# A nanobody against a Pseudomonas phage tail assembly chaperone-like protein

The target, a phage tail assembly chaperone-like domain-containing protein from Pseudomonas: MPYVQRTESGRIFGQFANLQPGFAEEWIEEGSPELSPIDPDQLALAERVWRDGELVAVMWLRERHRDQLEIEAPTTLTGEQFKELLVYMQALRDWPQSPDFPASQHRPISPTWLAGQIE

The starting nanobody (VHH): QVQLVESGGGLVQPGGSLRLSCAASGIEIIIVLAGWYRQAPGKQRELVARSYLYDPPYYADSVKGRFTISRDNDKSTVYLQMNSLKPEDTAVYYCNIYSVSKVGRRISESWGQGTQVTVSS

Here is the predicted structure of the unmutated complex.
Amino acid sequence: MPYVQRTESGRIFGQFANLQPGFAEEWIEEGSPELSPIDPDQLALAERVWRDGELVAVMWLRERHRDQLEIEAPTTLTGEQFKELLVYMQALRDWPQSPDFPASQHRPISPTWLAGQIE
Amino acid sequence: QVQLVESGGGLVQPGGSLRLSCAASGIEIIIVLAGWYRQAPGKQRELVARSYLYDPPYYADSVKGRFTISRDNDKSTVYLQMNSLKPEDTAVYYCNIYSVSKVGRRISESWGQGTQVTVSS
Repeated sequence: MPYVQRTESGRIFGQFANLQPGFAEEWIEEGSPELSPIDPDQLALAERVWRDGELVAVMWLRERHRDQLEIEAPTTLTGEQFKELLVYMQALRDWPQSPDFPASQHRPISPTWLAGQIE
Repeated sequence: QVQLVESGGGLVQPGGSLRLSCAASGIEIIIVLAGWYRQAPGKQRELVARSYLYDPPYYADSVKGRFTISRDNDKSTVYLQMNSLKPEDTAVYYCNIYSVSKVGRRISESWGQGTQVTVSS
């Protein structure tokens, strides 16, 4: 019963029990041949690519916040949001070391406000 | 669309060196993972080297210490420096890149057309 994330070429790159807005909104029947077992190295590859892509997607938020602090300007993120961002980024860095790796359903969960900051 | 242009292959004597290049084209893409694969006639494609953005590079045991993967993110180009080449390294080498667009966290996988490397005495 998974919702799936696909690459542009159509390869399944992640599986989830619940809809993931923006990247895993396609439901696939549980018995589908597309969900057949794949090479474990391919699963780990997909998770590292996803993790690196997430870090790339959020890095500018950290850079902006630190720049704003450095020039003593008002920050766009609150202090709590910034802390949540750093926690998420650390969880991403640690994902390949997790006992749940490479099960995509156990990926680190982003802060709820993050989607509104990444377009 | 990300398009890849491979270059740097050719014929070389055992013990020689070659440097493969894989240039990615596309507006506002970021390479997150790059790899080189090779395939000799009648054999399965095998991973040779892989560059991660936030992990150490991987090398197959057969090339470890002789090959070095590197990248120039400003030029969106990935390199494979191949030293101490052996006849066993003869194959078509393929570049594989995963990239992220700035919009929507979209992941794109791309493959090069392949470049022939021939090591013969």

The site centred on a target helix, where hydrophobic Leu45, Val49, Leu55 and Val56 lay among charged Arg48, Arg51, Asp52 and Glu54. All three binder CDR loops met this helix, and CDR3 also reached target Glu8, Arg11 and Phe13.

All structures and outcomes were computed, not measured, with each substitution's effect inferred from a predicted interface. Substitutions always refer to the binder, and numbering is sequential along each chain, not by an antibody scheme.

## The hydrophobic face of the helix and its borders

Binding was first assessed for valine 32 to leucine, tyrosine 98 to valine and glycine 104 to serine; this mutant was predicted to bind less strongly than the start. Binder Val32 had rested on target Asp52, and binder Tyr98 on target Phe13, Leu45 and Val49, while position 104 had no stable contact. The mutant could not be placed reliably, so lost aromatic packing was only a possible cause.

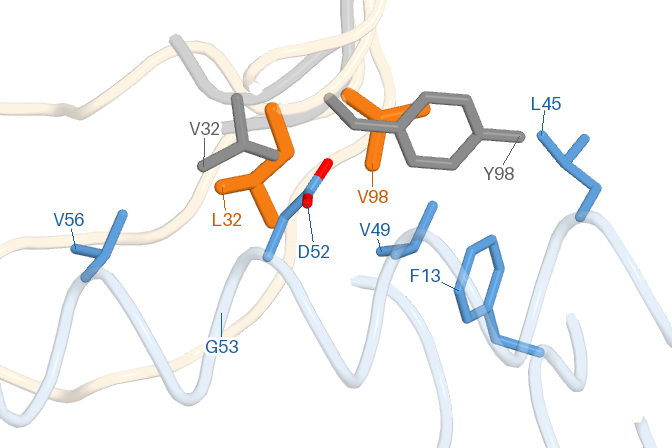
Valine 32 to leucine and tyrosine 98 to valine, with old side chains gray, new ones orange, and target residues, including Phe13, Leu45, Val49 and Asp52, blue. In every panel, a dashed line is a polar contact in that particular model; only those that persist from model to model count as bonds in the text.

Next, valine 32 to leucine was examined alone. Predicted binding was essentially unaffected, and the starting design stayed. Leucine reached beyond target Asp52 to Gly53 and Val56 without evident benefit, which suggested that the previous loss involved position 98 or 104.

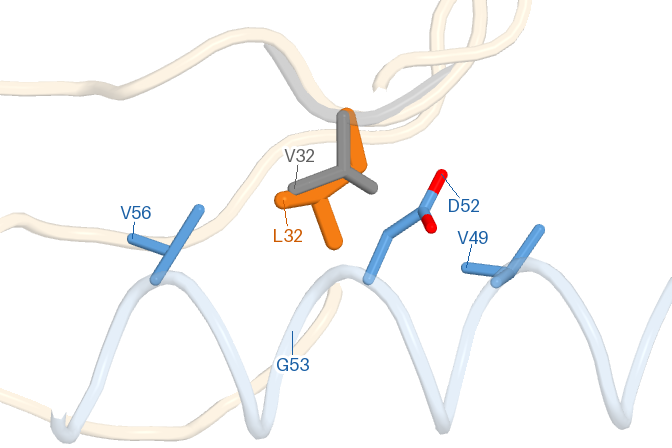
Valine 32 to leucine beside target Asp52, Gly53 and Val56.

The mutant with arginine 50 to lysine, tyrosine 52 to arginine and tyrosine 98 to tryptophan showed reduced predicted binding. The original side chains had together covered target Phe13, Leu45, Arg48 and Val49. No dependable pose emerged, but the new arginine may have repelled target Arg48, or tryptophan may have been too bulky.

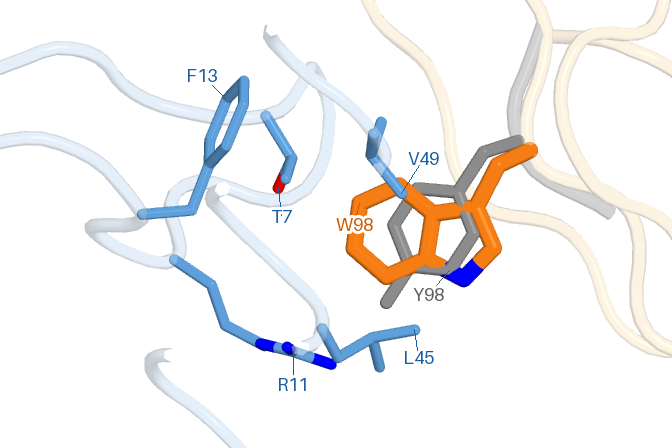
Tyrosine 98 to tryptophan beside target Phe13, Leu45 and Val49.

With tyrosine 52 to tryptophan, aspartate 55 to proline and serine 108 to threonine, the nanobody was expected to bind worse. Tryptophan added contact with target Leu45, but proline gave up the salt bridges to target Arg48 and Arg51, and threonine lost a hydrogen bond to target Glu8. Extra packing apparently could not replace those polar interactions.

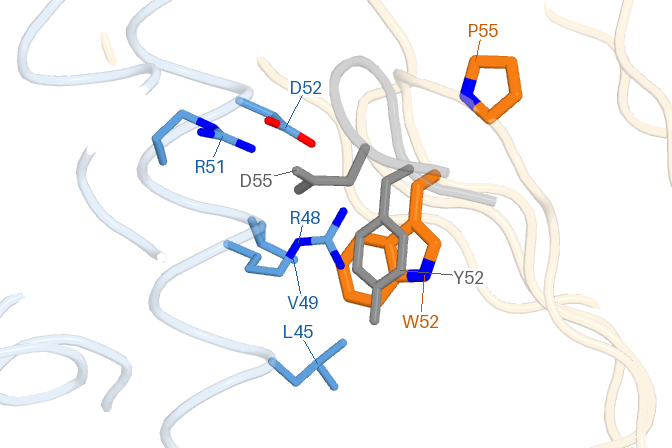
Tyrosine 52 to tryptophan and aspartate 55 to proline beside target Leu45, Arg48 and Arg51.

For valine 32 to leucine, leucine 33 to isoleucine and tyrosine 98 to phenylalanine, predicted affinity increased, making this the best design so far. Binder Leu32 added target Gly53, and binder Ile33 added target Arg48. Phenylalanine lost target Phe13 but kept Leu45 and Val49, a nonpolar patch that may suit a ring without a hydroxyl. Since Leu32 alone had been neutral, the gain probably required at least one of the other substitutions.

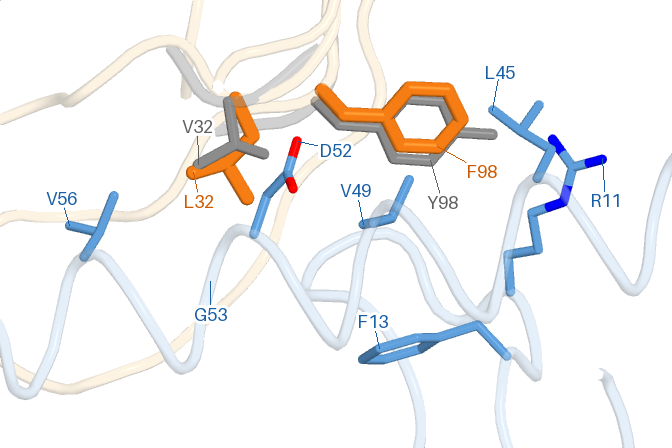
Tyrosine 98 to phenylalanine and valine 32 to leucine beside target Leu45, Val49, Asp52 and Gly53.

## The charged residues around the hydrophobic face

Arginine 106 to glutamate gave no clear change in predicted binding and was not kept. The salt bridge to target Glu8 disappeared, the pose shifted, and binder Ile107 lost its backbone hydrogen bond to that glutamate. This edge of the interface seemed to contribute little net strength.

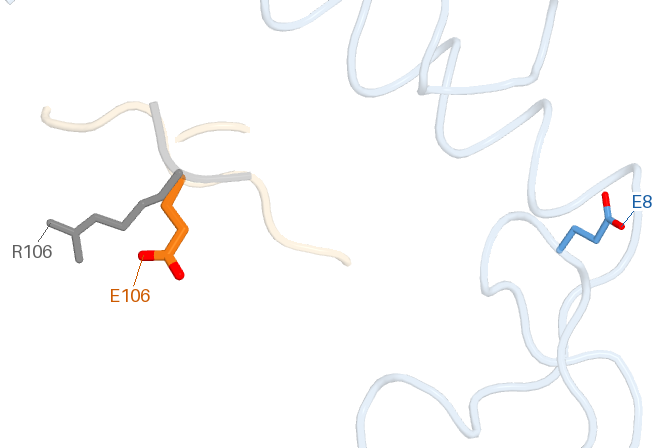
Arginine 106 to glutamate beside target Glu8.

Binding was then assessed for leucine 32 to valine, isoleucine 33 to leucine and aspartate 55 to serine; the mutant was predicted to bind less strongly than the best design so far. The two reversions gave up packing against target Gly53 and Arg48. Uncharged serine only grazed target Arg48 and Arg51, where aspartate had formed salt bridges. Either loss could have mattered.

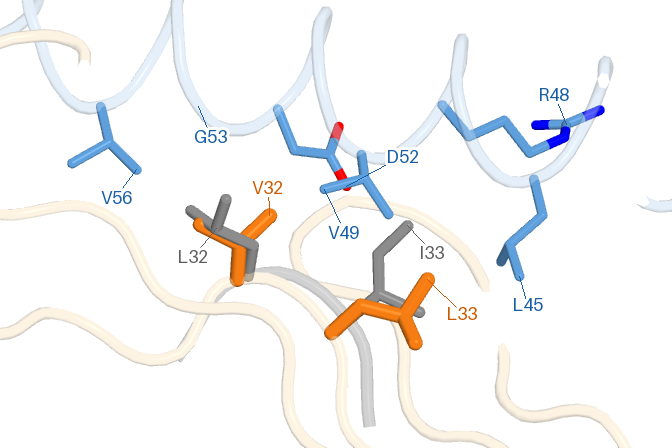
Leucine 32 to valine and isoleucine 33 to leucine beside target Arg48, Val49, Asp52 and Gly53.

Tyrosine 52 to glycine, tyrosine 58 to glutamate and arginine 106 to glutamate were examined together. Predicted binding was enhanced, and all three were carried forward. The contacts did not explain this: glycine gave up packing on target Arg48, position 58 had no stable contact before or after, and position 106 lost its salt bridge to target Glu8. Glycine may have let CDR2 settle differently, or a more negative binder may have suited the target's arginines.

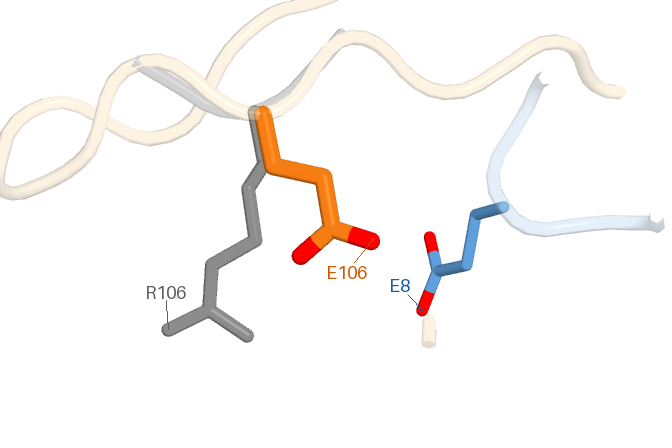
Arginine 106 to glutamate, shown with target Glu8.

The mutant with leucine 53 to histidine, arginine 105 to lysine and isoleucine 107 to threonine showed roughly unchanged predicted binding and was set aside. In a shifted pose, position 53 lost its backbone hydrogen bond to target Asp52, position 105 left target Glu54 and Ala57, and threonine scarcely reached target Val49. These contacts appeared dispensable.

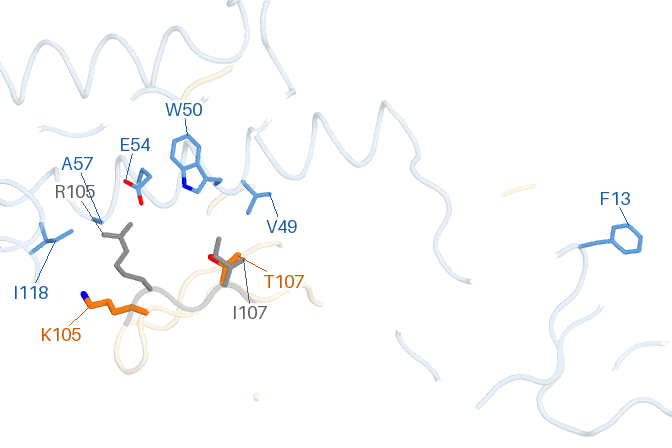
Isoleucine 107 to threonine and arginine 105 to lysine beside target Val49, Glu54 and Ala57.

With leucine 32 to proline, aspartate 55 to asparagine and arginine 105 to valine, the nanobody was expected to bind far worse, and its placement was uncertain. Proline may have distorted CDR1 where leucine had met target Asp52 and Gly53. The other substitutions removed the charges that had paired with target Arg48, Arg51 and Glu54.

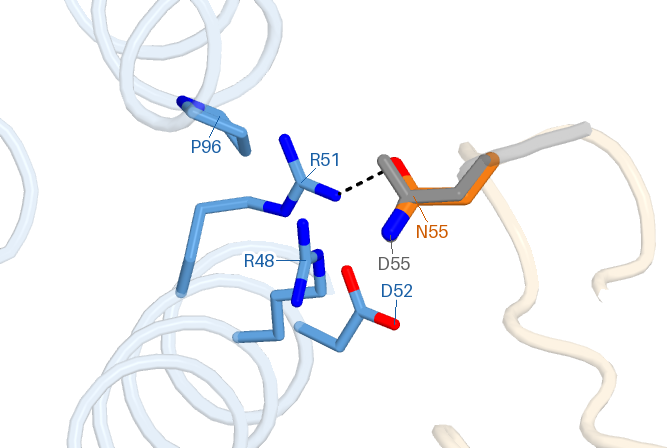
Aspartate 55 to asparagine beside target Arg48, Arg51 and Asp52.

For leucine 53 to aspartate, predicted affinity increased, and this became the best design so far. The aspartate only brushed target Asp52, losing the backbone hydrogen bond that leucine had made. However, binder Tyr54 gained a backbone hydrogen bond to target Arg51, while binder Leu32 and Ile33 gained packing on target Val56 and Asp52, respectively. The benefit therefore seemed indirect, arising from better seating of the surrounding residues.

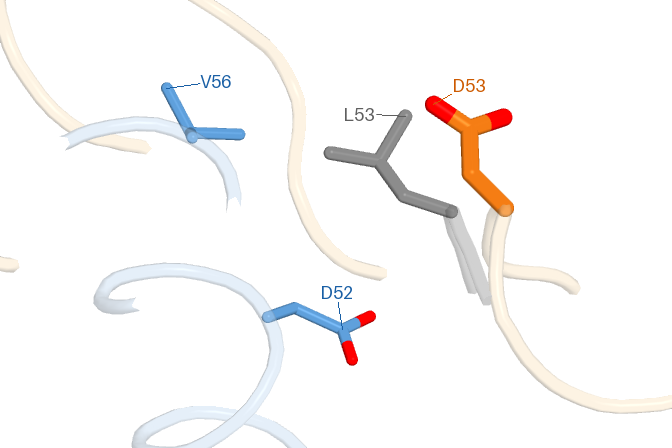
Leucine 53 to aspartate beside target Asp52 and Val56.

## The aromatic contacts and neighbouring loop positions

Tyrosine 54 to phenylalanine, phenylalanine 98 to valine and glutamate 106 to glycine gave a far worse predicted binder. Binder Phe54 kept tyrosine's contacts and added target Val56, Met59 and Arg93, while glycine removed a like charge near target Glu8. Valine retained target Val49 but traded Leu45 for Phe13. Suspicion fell on position 98, where a small side chain could not cover the helix as a ring had.

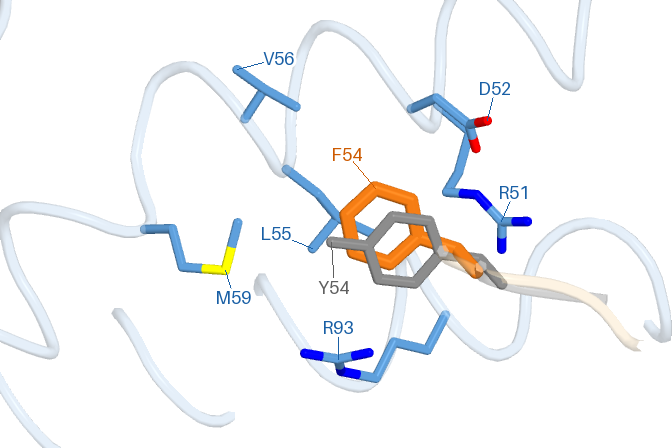
Tyrosine 54 to phenylalanine beside target Leu55, Val56, Met59 and Arg93.

Binding was assessed for isoleucine 33 to lysine, aspartate 55 to glutamine and phenylalanine 98 to methionine; the mutant was predicted to bind far less strongly than the best design so far. No trustworthy pose was found. Plausibly, lysine brought a charge against target Leu45 and Val49 just as their aromatic partner was removed, and glutamine could not replace the salt bridges to target Arg48 and Arg51.

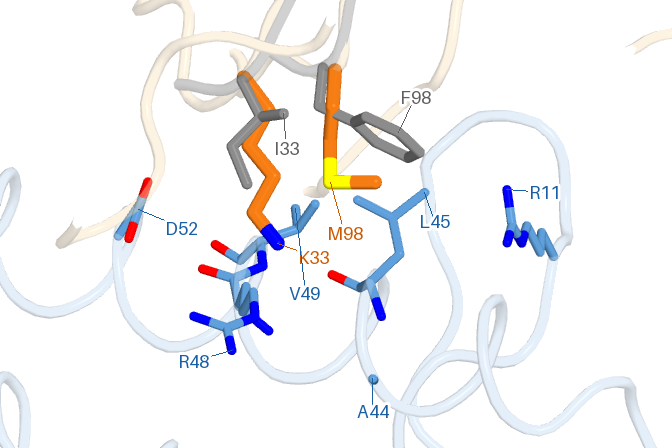
Isoleucine 33 to lysine and phenylalanine 98 to methionine, laid onto the earlier design's pose, beside target Leu45, Arg48 and Val49.

Tyrosine 54 to phenylalanine, phenylalanine 98 to valine and valine 100 to leucine were examined next. Predicted binding was greatly diminished. Binder Phe54 again added contacts, and position 100 still only skimmed target Val56. The pose shifted, however, and binder positions 33 and 98 both lost target Leu45, again suggesting that the ring at 98 mattered.

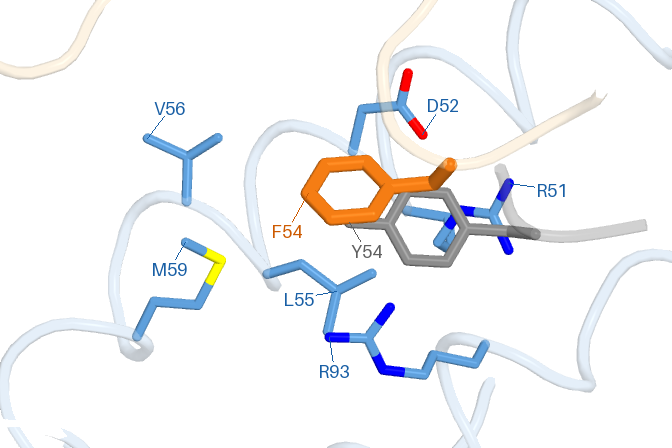
Tyrosine 54 to phenylalanine beside target Arg51, Leu55, Val56 and Met59.

The mutant with tyrosine 54 to glutamate, aspartate 55 to histidine and phenylalanine 98 to methionine showed sharply reduced predicted binding. Without a reliable pose, the reasons remained conjecture. Glutamate put an acid where a ring had lain against target Asp52 and Leu55, histidine removed the counter-charge to target Arg48 and Arg51, and methionine replaced the ring on target Leu45 and Val49.

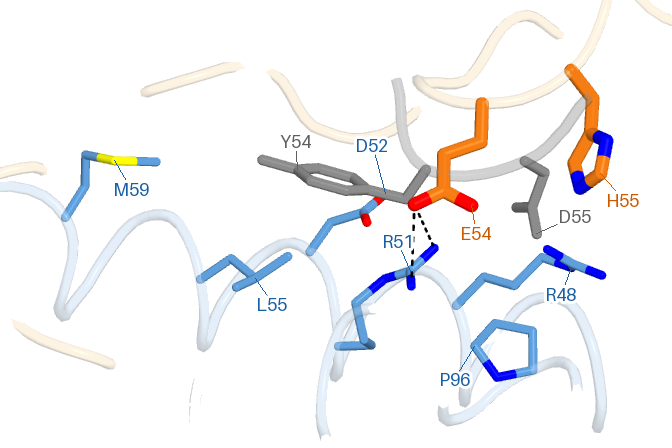
Tyrosine 54 to glutamate and aspartate 55 to histidine beside target Arg48, Arg51, Asp52 and Leu55.

With glycine 104 to threonine, the nanobody was expected to bind about equally, and glycine stayed. Neither residue engaged the target steadily. Binder Arg105 lost contact with target Ile118, and binder Ile107 its hydrogen bond to target Glu8, at no apparent net cost.

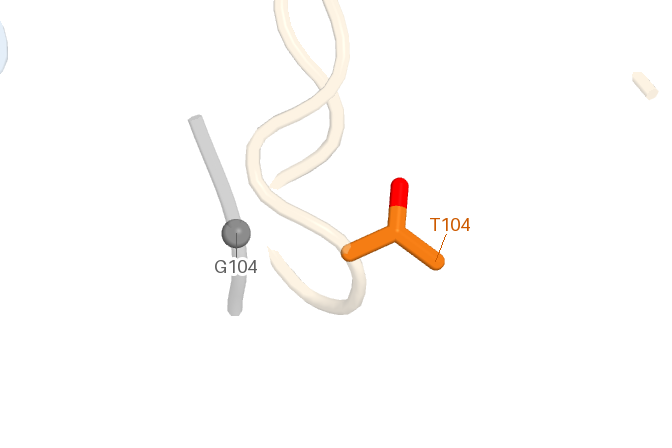
Glycine 104 to threonine, with no target residue near enough to draw.

For tyrosine 54 to phenylalanine alone, predicted affinity was maintained, and tyrosine stayed. Phenylalanine preserved the backbone hydrogen bond to target Arg51 and the packing on target Asp52 and Leu55, adding Met59. The hydroxyl thus seemed unnecessary, which further implicated valine at 98 in the two large losses that had included both substitutions.

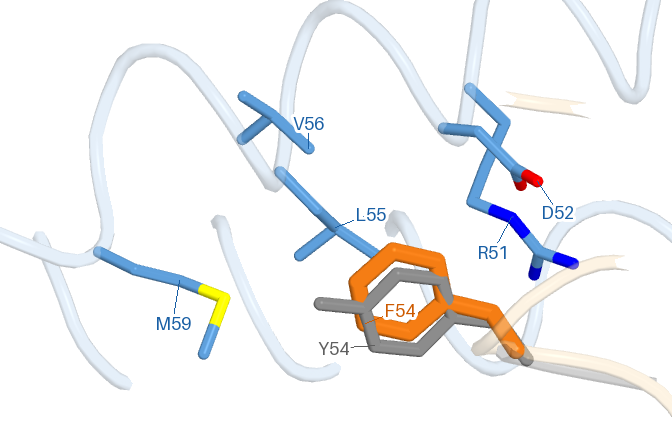
Tyrosine 54 to phenylalanine beside target Arg51, Asp52, Leu55 and Met59.

Isoleucine 33 to leucine, tyrosine 54 to phenylalanine and glycine 104 to threonine gave a worse predicted binder. Leucine only grazed target Leu45, Arg48, Val49 and Asp52, against which isoleucine had packed. The pose moved, and hydrogen bonds to target Arg51 and Glu8 were lost. Because the other two substitutions had each been neutral alone, leucine was the likeliest cause, perhaps because isoleucine's branch near the backbone fitted the helix better.

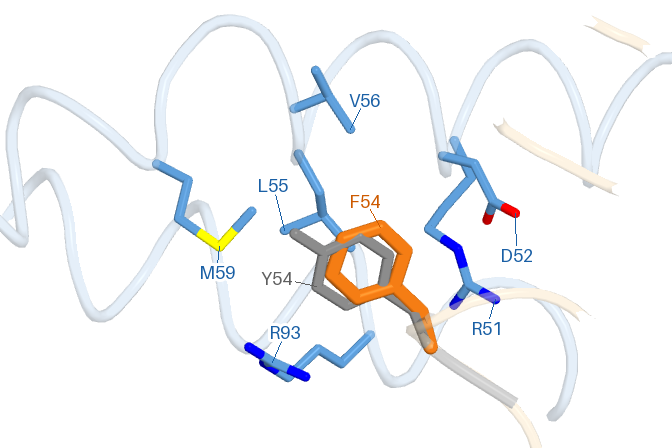
Tyrosine 54 to phenylalanine, with the old binder laid onto the new pose, beside target Arg51, Asp52, Leu55 and Met59.

## The whole interface

The best design overall was the one obtained with leucine 53 to aspartate, and it was predicted to bind far better than the start. Its new residues were Leu32, Ile33, Gly52, Asp53, Glu58, Phe98 and Glu106.

Its sequence: QVQLVESGGGLVQPGGSLRLSCAASGIEIIILIAGWYRQAPGKQRELVARSGDYDPPEYADSVKGRFTISRDNDKSTVYLQMNSLKPEDTAVYYCNIFSVSKVGREISESWGQGTQVTVSS

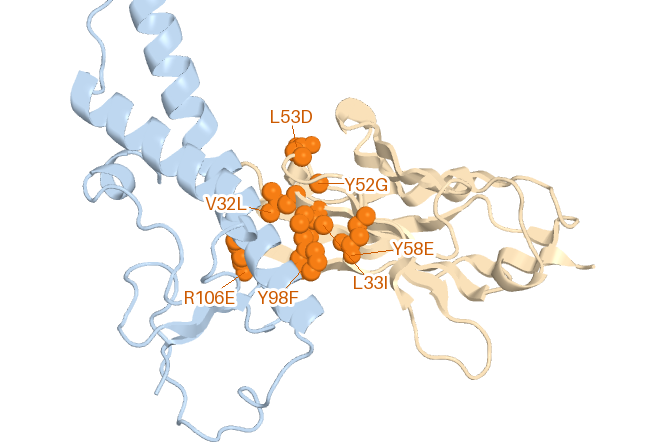
The final complex, with the target pale blue, the binder pale orange and side chains that differ from the start as orange spheres.

The predictions favored a binder that covered target Leu45 and Val49 with closely fitting hydrophobic side chains, isoleucine at 33 and phenylalanine at 98. Beside these, they favored aspartate at 55 to pair with target Arg48 and Arg51; every mutant lacking it fared worse, although it was never changed alone. Either tyrosine or phenylalanine served at 54, against target Asp52 and Leu55. Aspartate at 53 helped on its own, whereas glycine at 52 and glutamate at 58 were supported only in combination.

Binder positions 104 to 107 tolerated several substitutions. What the predictions disfavored, always in combined mutants, was valine, methionine or tryptophan at 98, lysine or a return to leucine at 33, proline at 32, glutamate at 54, and loss of the negative charge at 55.